# Designing a Nanobody Against an SMI1/KNR4 Family Protein

The surface covered here is mixed. One helix offers a greasy ridge of leucines and a tryptophan with acidic residues at its edge; beside it, strands and loops present a tyrosine, an isoleucine and many exposed polar backbone groups. It belongs to an SMI1/KNR4 family protein from *Streptomyces*, and the binder is a nanobody (VHH). Every structure and outcome below was computed, not measured: "binding" here always means a prediction.

Target: MTFPGDFRELSDAYGAITINEHLYLLHPSGNSEGSLGEKIEGDIALWKDLDEEDLPTVGTAPGELLPISGAITGESVFLHVPVSSSERWRVGVYQSDCAEYVEYDMTFTDWLLAYLRGEDVTVCRDMRPALPFYTRR

Starting nanobody: QVQLVESGGGLVQAGGSLRLSCAASGSISSFHVIGWYRQAPGKQRELVAAILNGIEILYADSVKGRFTLSRDNAKNTVYLQMNSLKPEDTAVYYCNVILPLSYWGQGTQVTVSS

Computed backbone of the complex, before any changes:
Amino acid sequence: MTFPGDFRELSDAYGAITINEHLYLLHPSGNSEGSLGEKIEGDIALWKDLDEEDLPTVGTAPGELLPISGAITGESVFLHVPVSSSERWRVGVYQSDCAEYVEYDMTFTDWLLAYLRGEDVTVCRDMRPALPFYTRR
Amino acid sequence: QVQLVESGGGLVQAGGSLRLSCAASGSISSFHVIGWYRQAPGKQRELVAAILNGIEILYADSVKGRFTLSRDNAKNTVYLQMNSLKPEDTAVYYCNVILPLSYWGQGTQVTVSS
Repeated sequence: MTFPGDFRELSDAYGAITINEHLYLLHPSGNSEGSLGEKIEGDIALWKDLDEEDLPTVGTAPGELLPISGAITGESVFLHVPVSSSERWRVGVYQSDCAEYVEYDMTFTDWLLAYLRGEDVTVCRDMRPALPFYTRR
Repeated sequence: QVQLVESGGGLVQAGGSLRLSCAASGSISSFHVIGWYRQAPGKQRELVAAILNGIEILYADSVKGRFTLSRDNAKNTVYLQMNSLKPEDTAVYYCNVILPLSYWGQGTQVTVSS
């Protein structure tokens, strides 16, 4: 399983962390090297069973969405696998509550920094990690 | 599809205790998140307590030291032990899971009288 270098460095350095009491990285407990791939493949299987109509194909192949993170408010975060060597990895965010998927032309690190700065890089604006966390609507 | 059934709500005097249960129709060991939210009349729904990645437990500041989240994987059930209850804890309590989509229970009423 192939990852962009910036995501791999973050995952190796921090493991299974929660950021801002909101965003979590998908990661095994950190006791086994290489088990990140097993965790993500398990998640891909769950996504394939769900067969969401509003979401591009989840998987590891070029053009597919690789699940790597989520938020307690229901956002799912993906890396969009490049379709060719001339394209870079991009970040995709899905929120099933709004049935909306958006891609950001950013590296994972740039996306994460934008998120931490409070920029509008999630699908539903009122779901950003600012206080208070959420309304129902 | 994940089905969630909350139970254990009710009327209790201030200083009392209740234990909420959330029974899931699927294995809870694979959930990204499982926990509890609450909503009082006229207020926004707020996080109470959640388990993330099966490891980290978050509590709202207003309930730390009084509420304890636990789970029984064999029964696919999550518990919220609520001690030292206050009238401000009065709300509908909702179970929530993420796997990887978000699913909600129908809610259970907790009423704390003074």

Numbers run sequentially along each chain, not by an antibody scheme. In the starting model, CDR3 residues L99, P100 and L101 covered the target's helix at L46, W47 and L50. CDR1 residues H32 and V33 met target Y24, with H32 also hydrogen-bonded to target D43. In CDR2, L52 lay against target T18, Y24 and I72, E56 hydrogen-bonded to target T18, and L58 rested on target E21. Each candidate below was built on the running best at that point.

## 1. S102Q/Y103W

Both substitutions fell at the end of CDR3. S102 had only grazed the target's S96, and Y103 had only grazed its L50.

Think of S102Q/Y103W as a predicted upgrade to binding, and a clear one; it became the running best. Q102 now reached lightly toward target I72, T73, G74 and D97, while W103 still just brushed L50. In CDR2, I55 gained contact with target G30. A likely reason is the longer polar side chain at 102, though the pair was not separated.

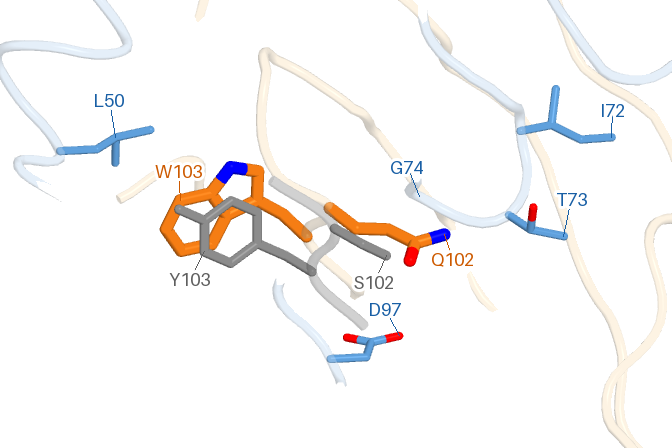
S102Q/Y103W in close-up, with the old side chains gray, the new ones orange and target residues L50, I72, T73, G74 and D97 blue. The close-ups each come from a single predicted structure, whose polar contacts are dashed; the text goes by what most predictions agree on, which may be fewer bonds.

## 2. L52F/L101F

This candidate put phenylalanine at two leucine positions. L52, in CDR2, touched target T18, Y24 and I72; L101, in CDR3, touched W47, L50 and E52.

Assessed computationally with L52F/L101F, the binder was predicted to underperform the running best by a wide margin, so the running best stayed. F52 kept its neighbors, and F101 even added target Y94 and S96. The contacts therefore do not explain the drop, and the pair leaves open which phenylalanine was at fault.

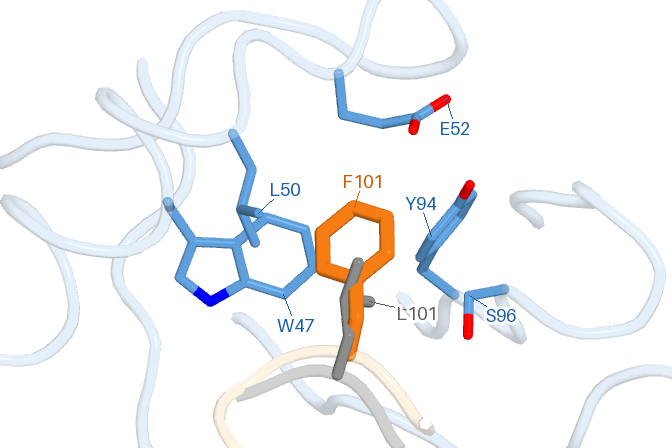
The L101F substitution, with target residues W47, L50, E52, Y94 and S96.

## 3. L52M/E56Y

Both changes were in CDR2. L52 sat against target T18, Y24 and I72, and E56 lay lightly against T18.

In simulations of the complex, the L52M/E56Y variant was predicted to bind far less favorably than the running best, which was kept. The model could not place this binder with confidence, so no new contacts can be read. One possible factor is the loss of the negative charge at 56, but methionine changed at the same time.

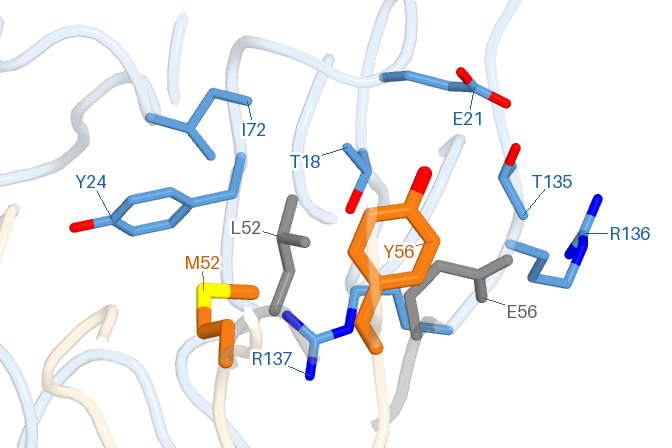
The L52M/E56Y pair, with target residues T18, E21, Y24, I72, T135, R136 and R137.

## 4. P100K

P100, in CDR3, sat on the greasy ridge of the target's helix, against L46, W47 and L50. Here lysine replaced it, alone.

The P100K variant's engagement with the target was predicted to fade severely, and the running best did not change. Again the binding pose was uncertain, so K100 has no dependable contacts to report. The likely reason is that a charged side chain is costly to bury against leucine and tryptophan.

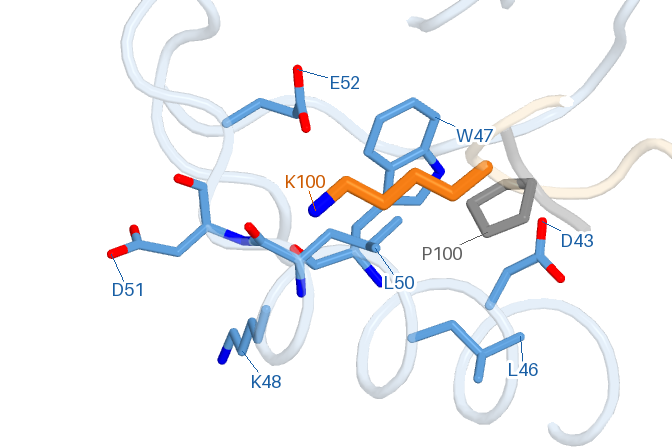
P100K laid onto the earlier design's pose, with target residues D43, L46, W47, K48, L50, D51 and E52.

## 5. E56L

Position 56 in CDR2 returned, this time on its own. E56 still lay lightly beside target T18, and leucine took its place.

Carrying E56L, the binder was predicted to bind worse than the running best, which therefore stood. L56 did settle against T18, and more firmly than the glutamate had. What it lacked was polarity: leucine's side chain cannot hydrogen-bond to the threonine, which probably mattered more than the added contact.

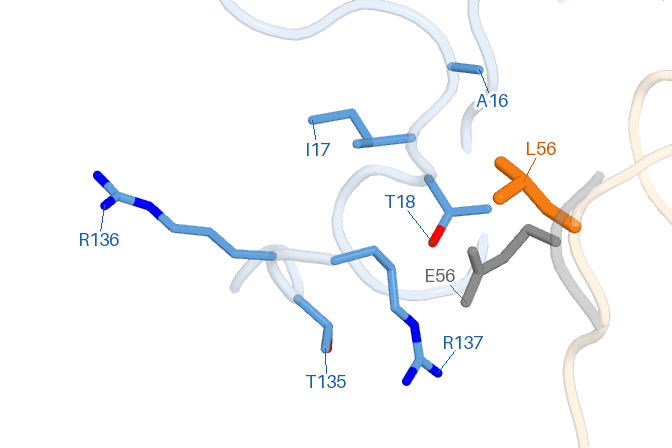
The E56L substitution, with target residues A16, I17, T18, T135, R136 and R137.

## 6. L58M/P100Q

L58, at the far end of CDR2, rested on target E21. P100 occupied the same leucine and tryptophan ridge as before, and received an uncharged polar residue.

For the binder carrying L58M/P100Q, the association with the target was predicted to be strongly disfavored relative to the running best, which was retained. No trustworthy pose emerged for either new side chain. Glutamine's polarity suits a greasy surface poorly, a plausible cause, although L58M may have contributed.

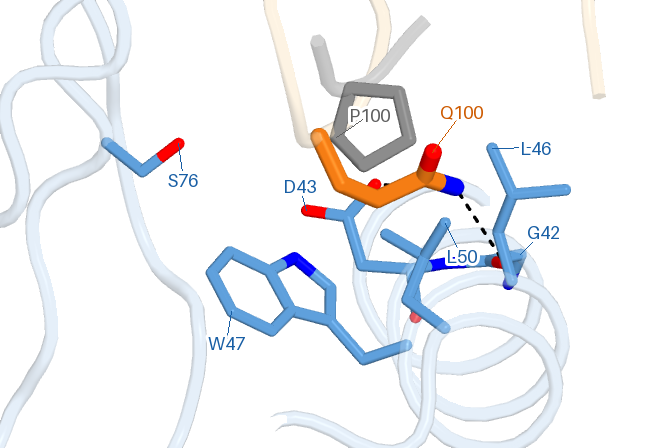
The P100Q substitution, with target residues G42, D43, L46, W47, L50 and S76.

## 7. G54A

G54 is in CDR2 but had no steady contact with the target. Alanine adds a single methyl group there.

Think of G54A as a neutral edit for predicted binding: the candidate came out about level with the running best and was not carried forward. A54 made no steady contact either. A small change facing no target residue would be expected to matter little.

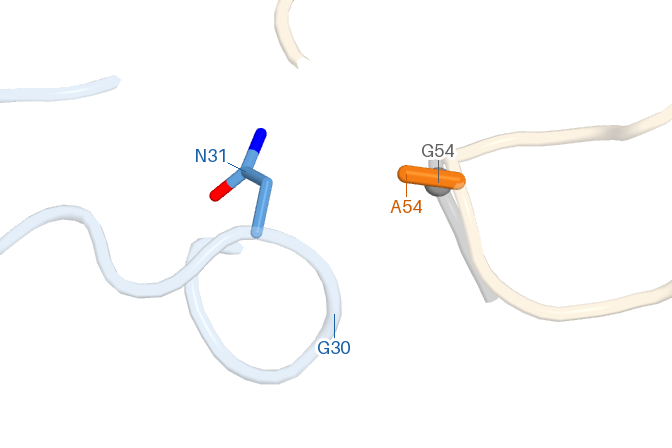
The G54A substitution, with target residues G30 and N31.

## 8. I55D/Q102H

I55, in CDR2, touched the target's S29 and G30. Q102, in CDR3, lightly touched target I72, T73, G74 and D97.

Assessed in the model with I55D/Q102H, the binder was predicted to underperform the running best, which stayed in place. H102 looked busy: it lay against target T73 and G74, its side chain hydrogen-bonded to D97, and its backbone hydrogen-bonded to S96. But D55 had no steady contact, and N53 lost its hydrogen bond to the backbone of target L25. The losses in CDR2 may have outweighed the gains in CDR3.

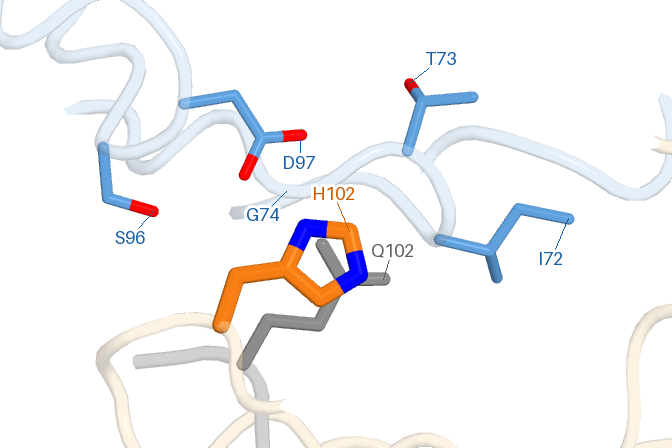
The Q102H substitution, with target residues I72, T73, G74, S96 and D97.

## 9. S29L/P100N

The nanobody's S29, in CDR1, just brushed target N31. P100 still covered target L46, W47 and L50, and asparagine now replaced it.

In simulations of the complex, the S29L/P100N variant was predicted to bind less favorably than the running best, so nothing was carried forward. The whole pose differed. L29 lay against target K39, and N100 hydrogen-bonded to E52 while keeping W47 and L50 but losing L46. Swapping a nonpolar residue for a polar one on this ridge may be part of the cause, though the new pose and S29L blur the picture.

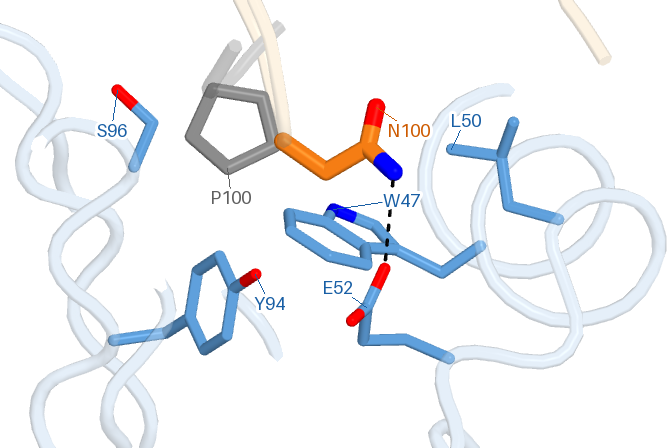
P100N in its new pose with the old binder laid on, showing target residues W47, L50, E52, Y94 and S96.

## 10. L101R

L101, in CDR3, touched target W47 and L50 and also the acidic E52. Arginine replaced it, alone.

The L101R variant's engagement with the target was predicted to intensify clearly, and it became the running best. R101 kept W47 and L50, formed a salt bridge with E52 and added a hydrogen bond to S96. Nearby, W103 now rested firmly on L50 and W104 hydrogen-bonded to D97. H32 lost its hydrogen bond to Y24, and I55 its contact with G30. The likely gain is charge pairing: positive arginine beside negative glutamate.

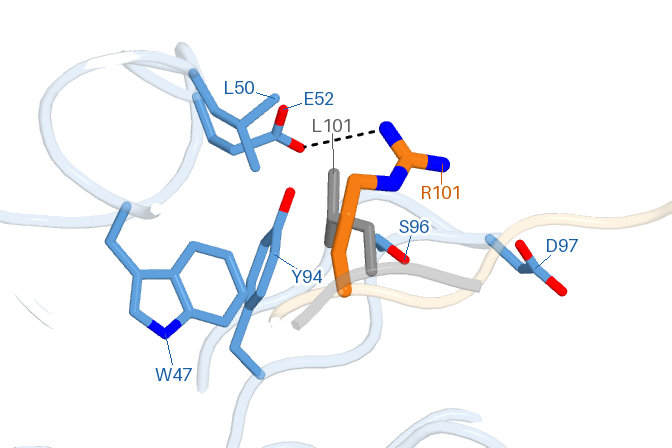
The L101R substitution, with target residues W47, L50, E52, Y94, S96 and D97.

## 11. L52I/I55M

Both substitutions were in CDR2. L52 touched target T18, Y24 and I72; I55 now only grazed A16.

Carrying L52I/I55M, the binder was predicted to bind better than the running best and took its place. I52 kept Y24 and I72 but gave up T18, while M55 lay properly against A16. Elsewhere, N53 reached target H27 and the backbone of S30 hydrogen-bonded to K39, though framework L47 lost I72. Methionine's longer, still nonpolar side chain may account for the contact with A16; how the benefit divides between the two edits is unknown.

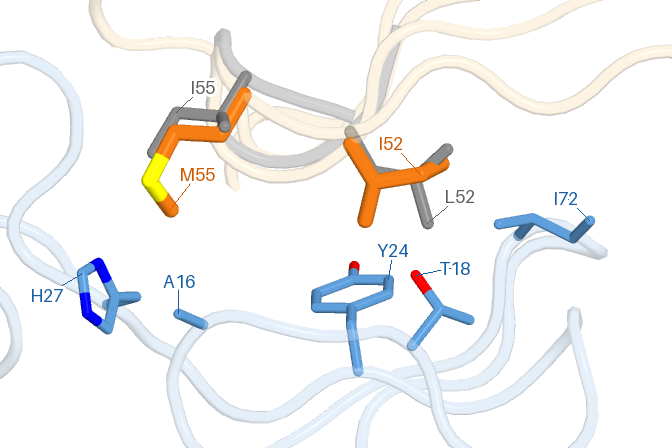
The L52I/I55M pair, with target residues A16, T18, Y24, H27 and I72.

## 12. H32V/Q102Y

H32, in CDR1, lay against target Y24 and L26 and hydrogen-bonded to D43. Q102, in CDR3, touched target G74.

For the binder carrying H32V/Q102Y, the association with the target was predicted to be heavily disfavored relative to the running best, which remained. Y102 gained hydrogen bonds to the backbone of I72 and T73, plus contact with T73, G74 and D97. V32 kept Y24 and L26 but lost D43, and E56 lost its bond to the backbone of T18. Valine's side chain cannot hydrogen-bond, a likely part of the cost.

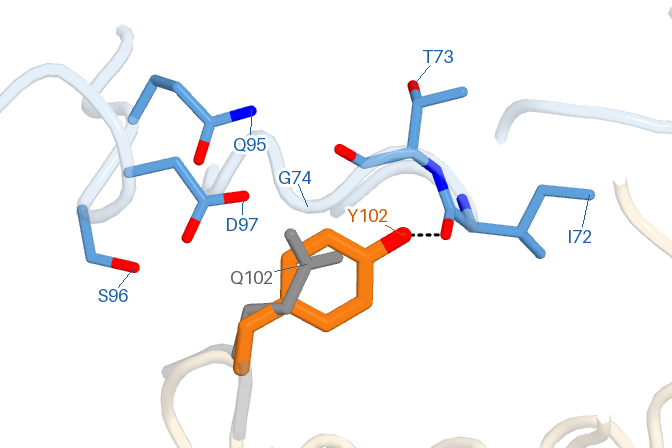
The Q102Y substitution, with target residues I72, T73, G74, Q95, S96 and D97.

## 13. L58N/W103Y

L58, in CDR2, rested on target E21, and W103, in CDR3, on L50. The second edit restored the starting tyrosine.

Think of L58N/W103Y as a large predicted downgrade to binding; the running best held. The pose shifted. N58 only skimmed E21 and I72, and Y103 had no steady contact. N53 lost both L25 and H27, and E56 lost the T18 backbone, while M55 turned to Y24 and R137. Smaller side chains at both positions probably left the surface less well covered.

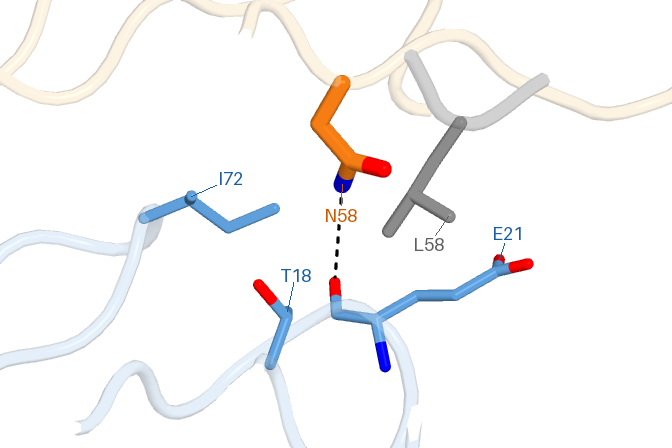
The L58N substitution, with target residues T18, E21 and I72.

## 14. E56N/L99G

E56, in CDR2, now hydrogen-bonded to both the side chain and the backbone of target T18. L99, in CDR3, covered L46.

Assessed computationally with E56N/L99G, the binder was predicted to underperform the running best by a large margin, and the running best was kept. N56 merely grazed T18, and G99 left L46 for a slight touch on S76. R101 lost W47, N53 lost H27 and the S30 backbone lost K39; I98 gained G74. Glycine has no side chain with which to cover L46, a likely contributor.

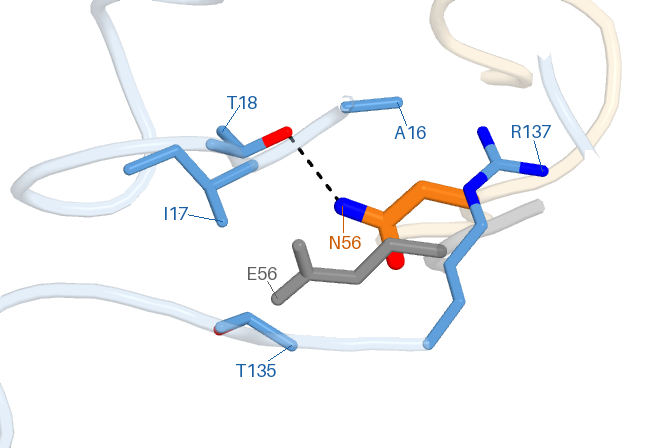
The E56N substitution, with target residues A16, I17, T18, T135 and R137.

## 15. E56N/L58Y

Asparagine was placed at 56 again, now beside a change at 58, where leucine rested on target E21.

In simulations of the complex, the E56N/L58Y variant was predicted to bind less favorably than the running best, which stood unchanged. N56 kept a hydrogen bond to the T18 side chain but lost the one to its backbone. Y58 touched both E21 and I72, L47 regained I72, and N53 gained Y24 but lost H27; the S30 backbone again lost K39. Asparagine's shorter, uncharged side chain may replace glutamate poorly, but the pair does not settle it.

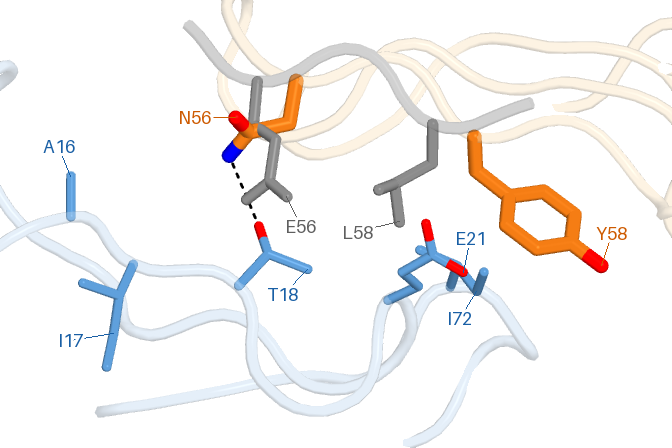
The E56N/L58Y pair, with target residues A16, I17, T18, E21 and I72.

## The overall best and what this target wants

The overall best was the candidate from section 11. It carries L52I, I55M, L101R, S102Q and Y103W relative to the start, and was predicted to bind far better than the starting design.

Final nanobody: QVQLVESGGGLVQAGGSLRLSCAASGSISSFHVIGWYRQAPGKQRELVAAIINGMEILYADSVKGRFTLSRDNAKNTVYLQMNSLKPEDTAVYYCNVILPRQWWGQGTQVTVSS

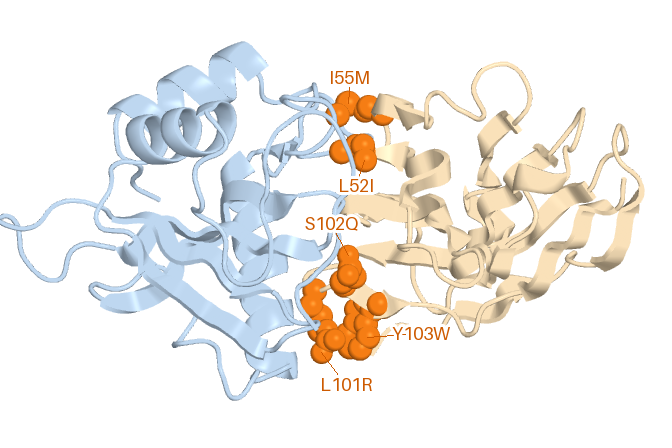
The whole final complex, target pale blue and binder pale orange, with side chains that differ from the start as orange spheres.

The predictions favor a nonpolar CDR3 surface over the target's helix: L99 on L46, and P100 on L46, W47 and L50. Lysine at 100 failed alone, and glutamine and asparagine failed in pairs, so polar residues there are best avoided. Next door, position 101 favors arginine, which can reach the acidic E52 while still touching W47 and L50. Tryptophan at 103 appeared in a favored pair, and its reversal in a disfavored one, so it is a reasonable but unisolated choice.

In CDR2, position 56 favors glutamate facing T18: leucine lost alone, and tyrosine and asparagine lost in pairs. Isoleucine at 52 and methionine at 55 were favored together, whereas aspartate at 55 sat in a losing pair. Leucine at 58 looks worth keeping, since methionine, asparagine and tyrosine all came with losses, though never alone. In CDR1, H32 is best kept for its hydrogen bond to D43, with similar caution.

The broader lesson is to match chemistry locally: nonpolar on the ridge, positive beside E52, hydrogen-bonding at T18. New contacts alone are a poor guide, because several candidates gained them and were still predicted to bind worse.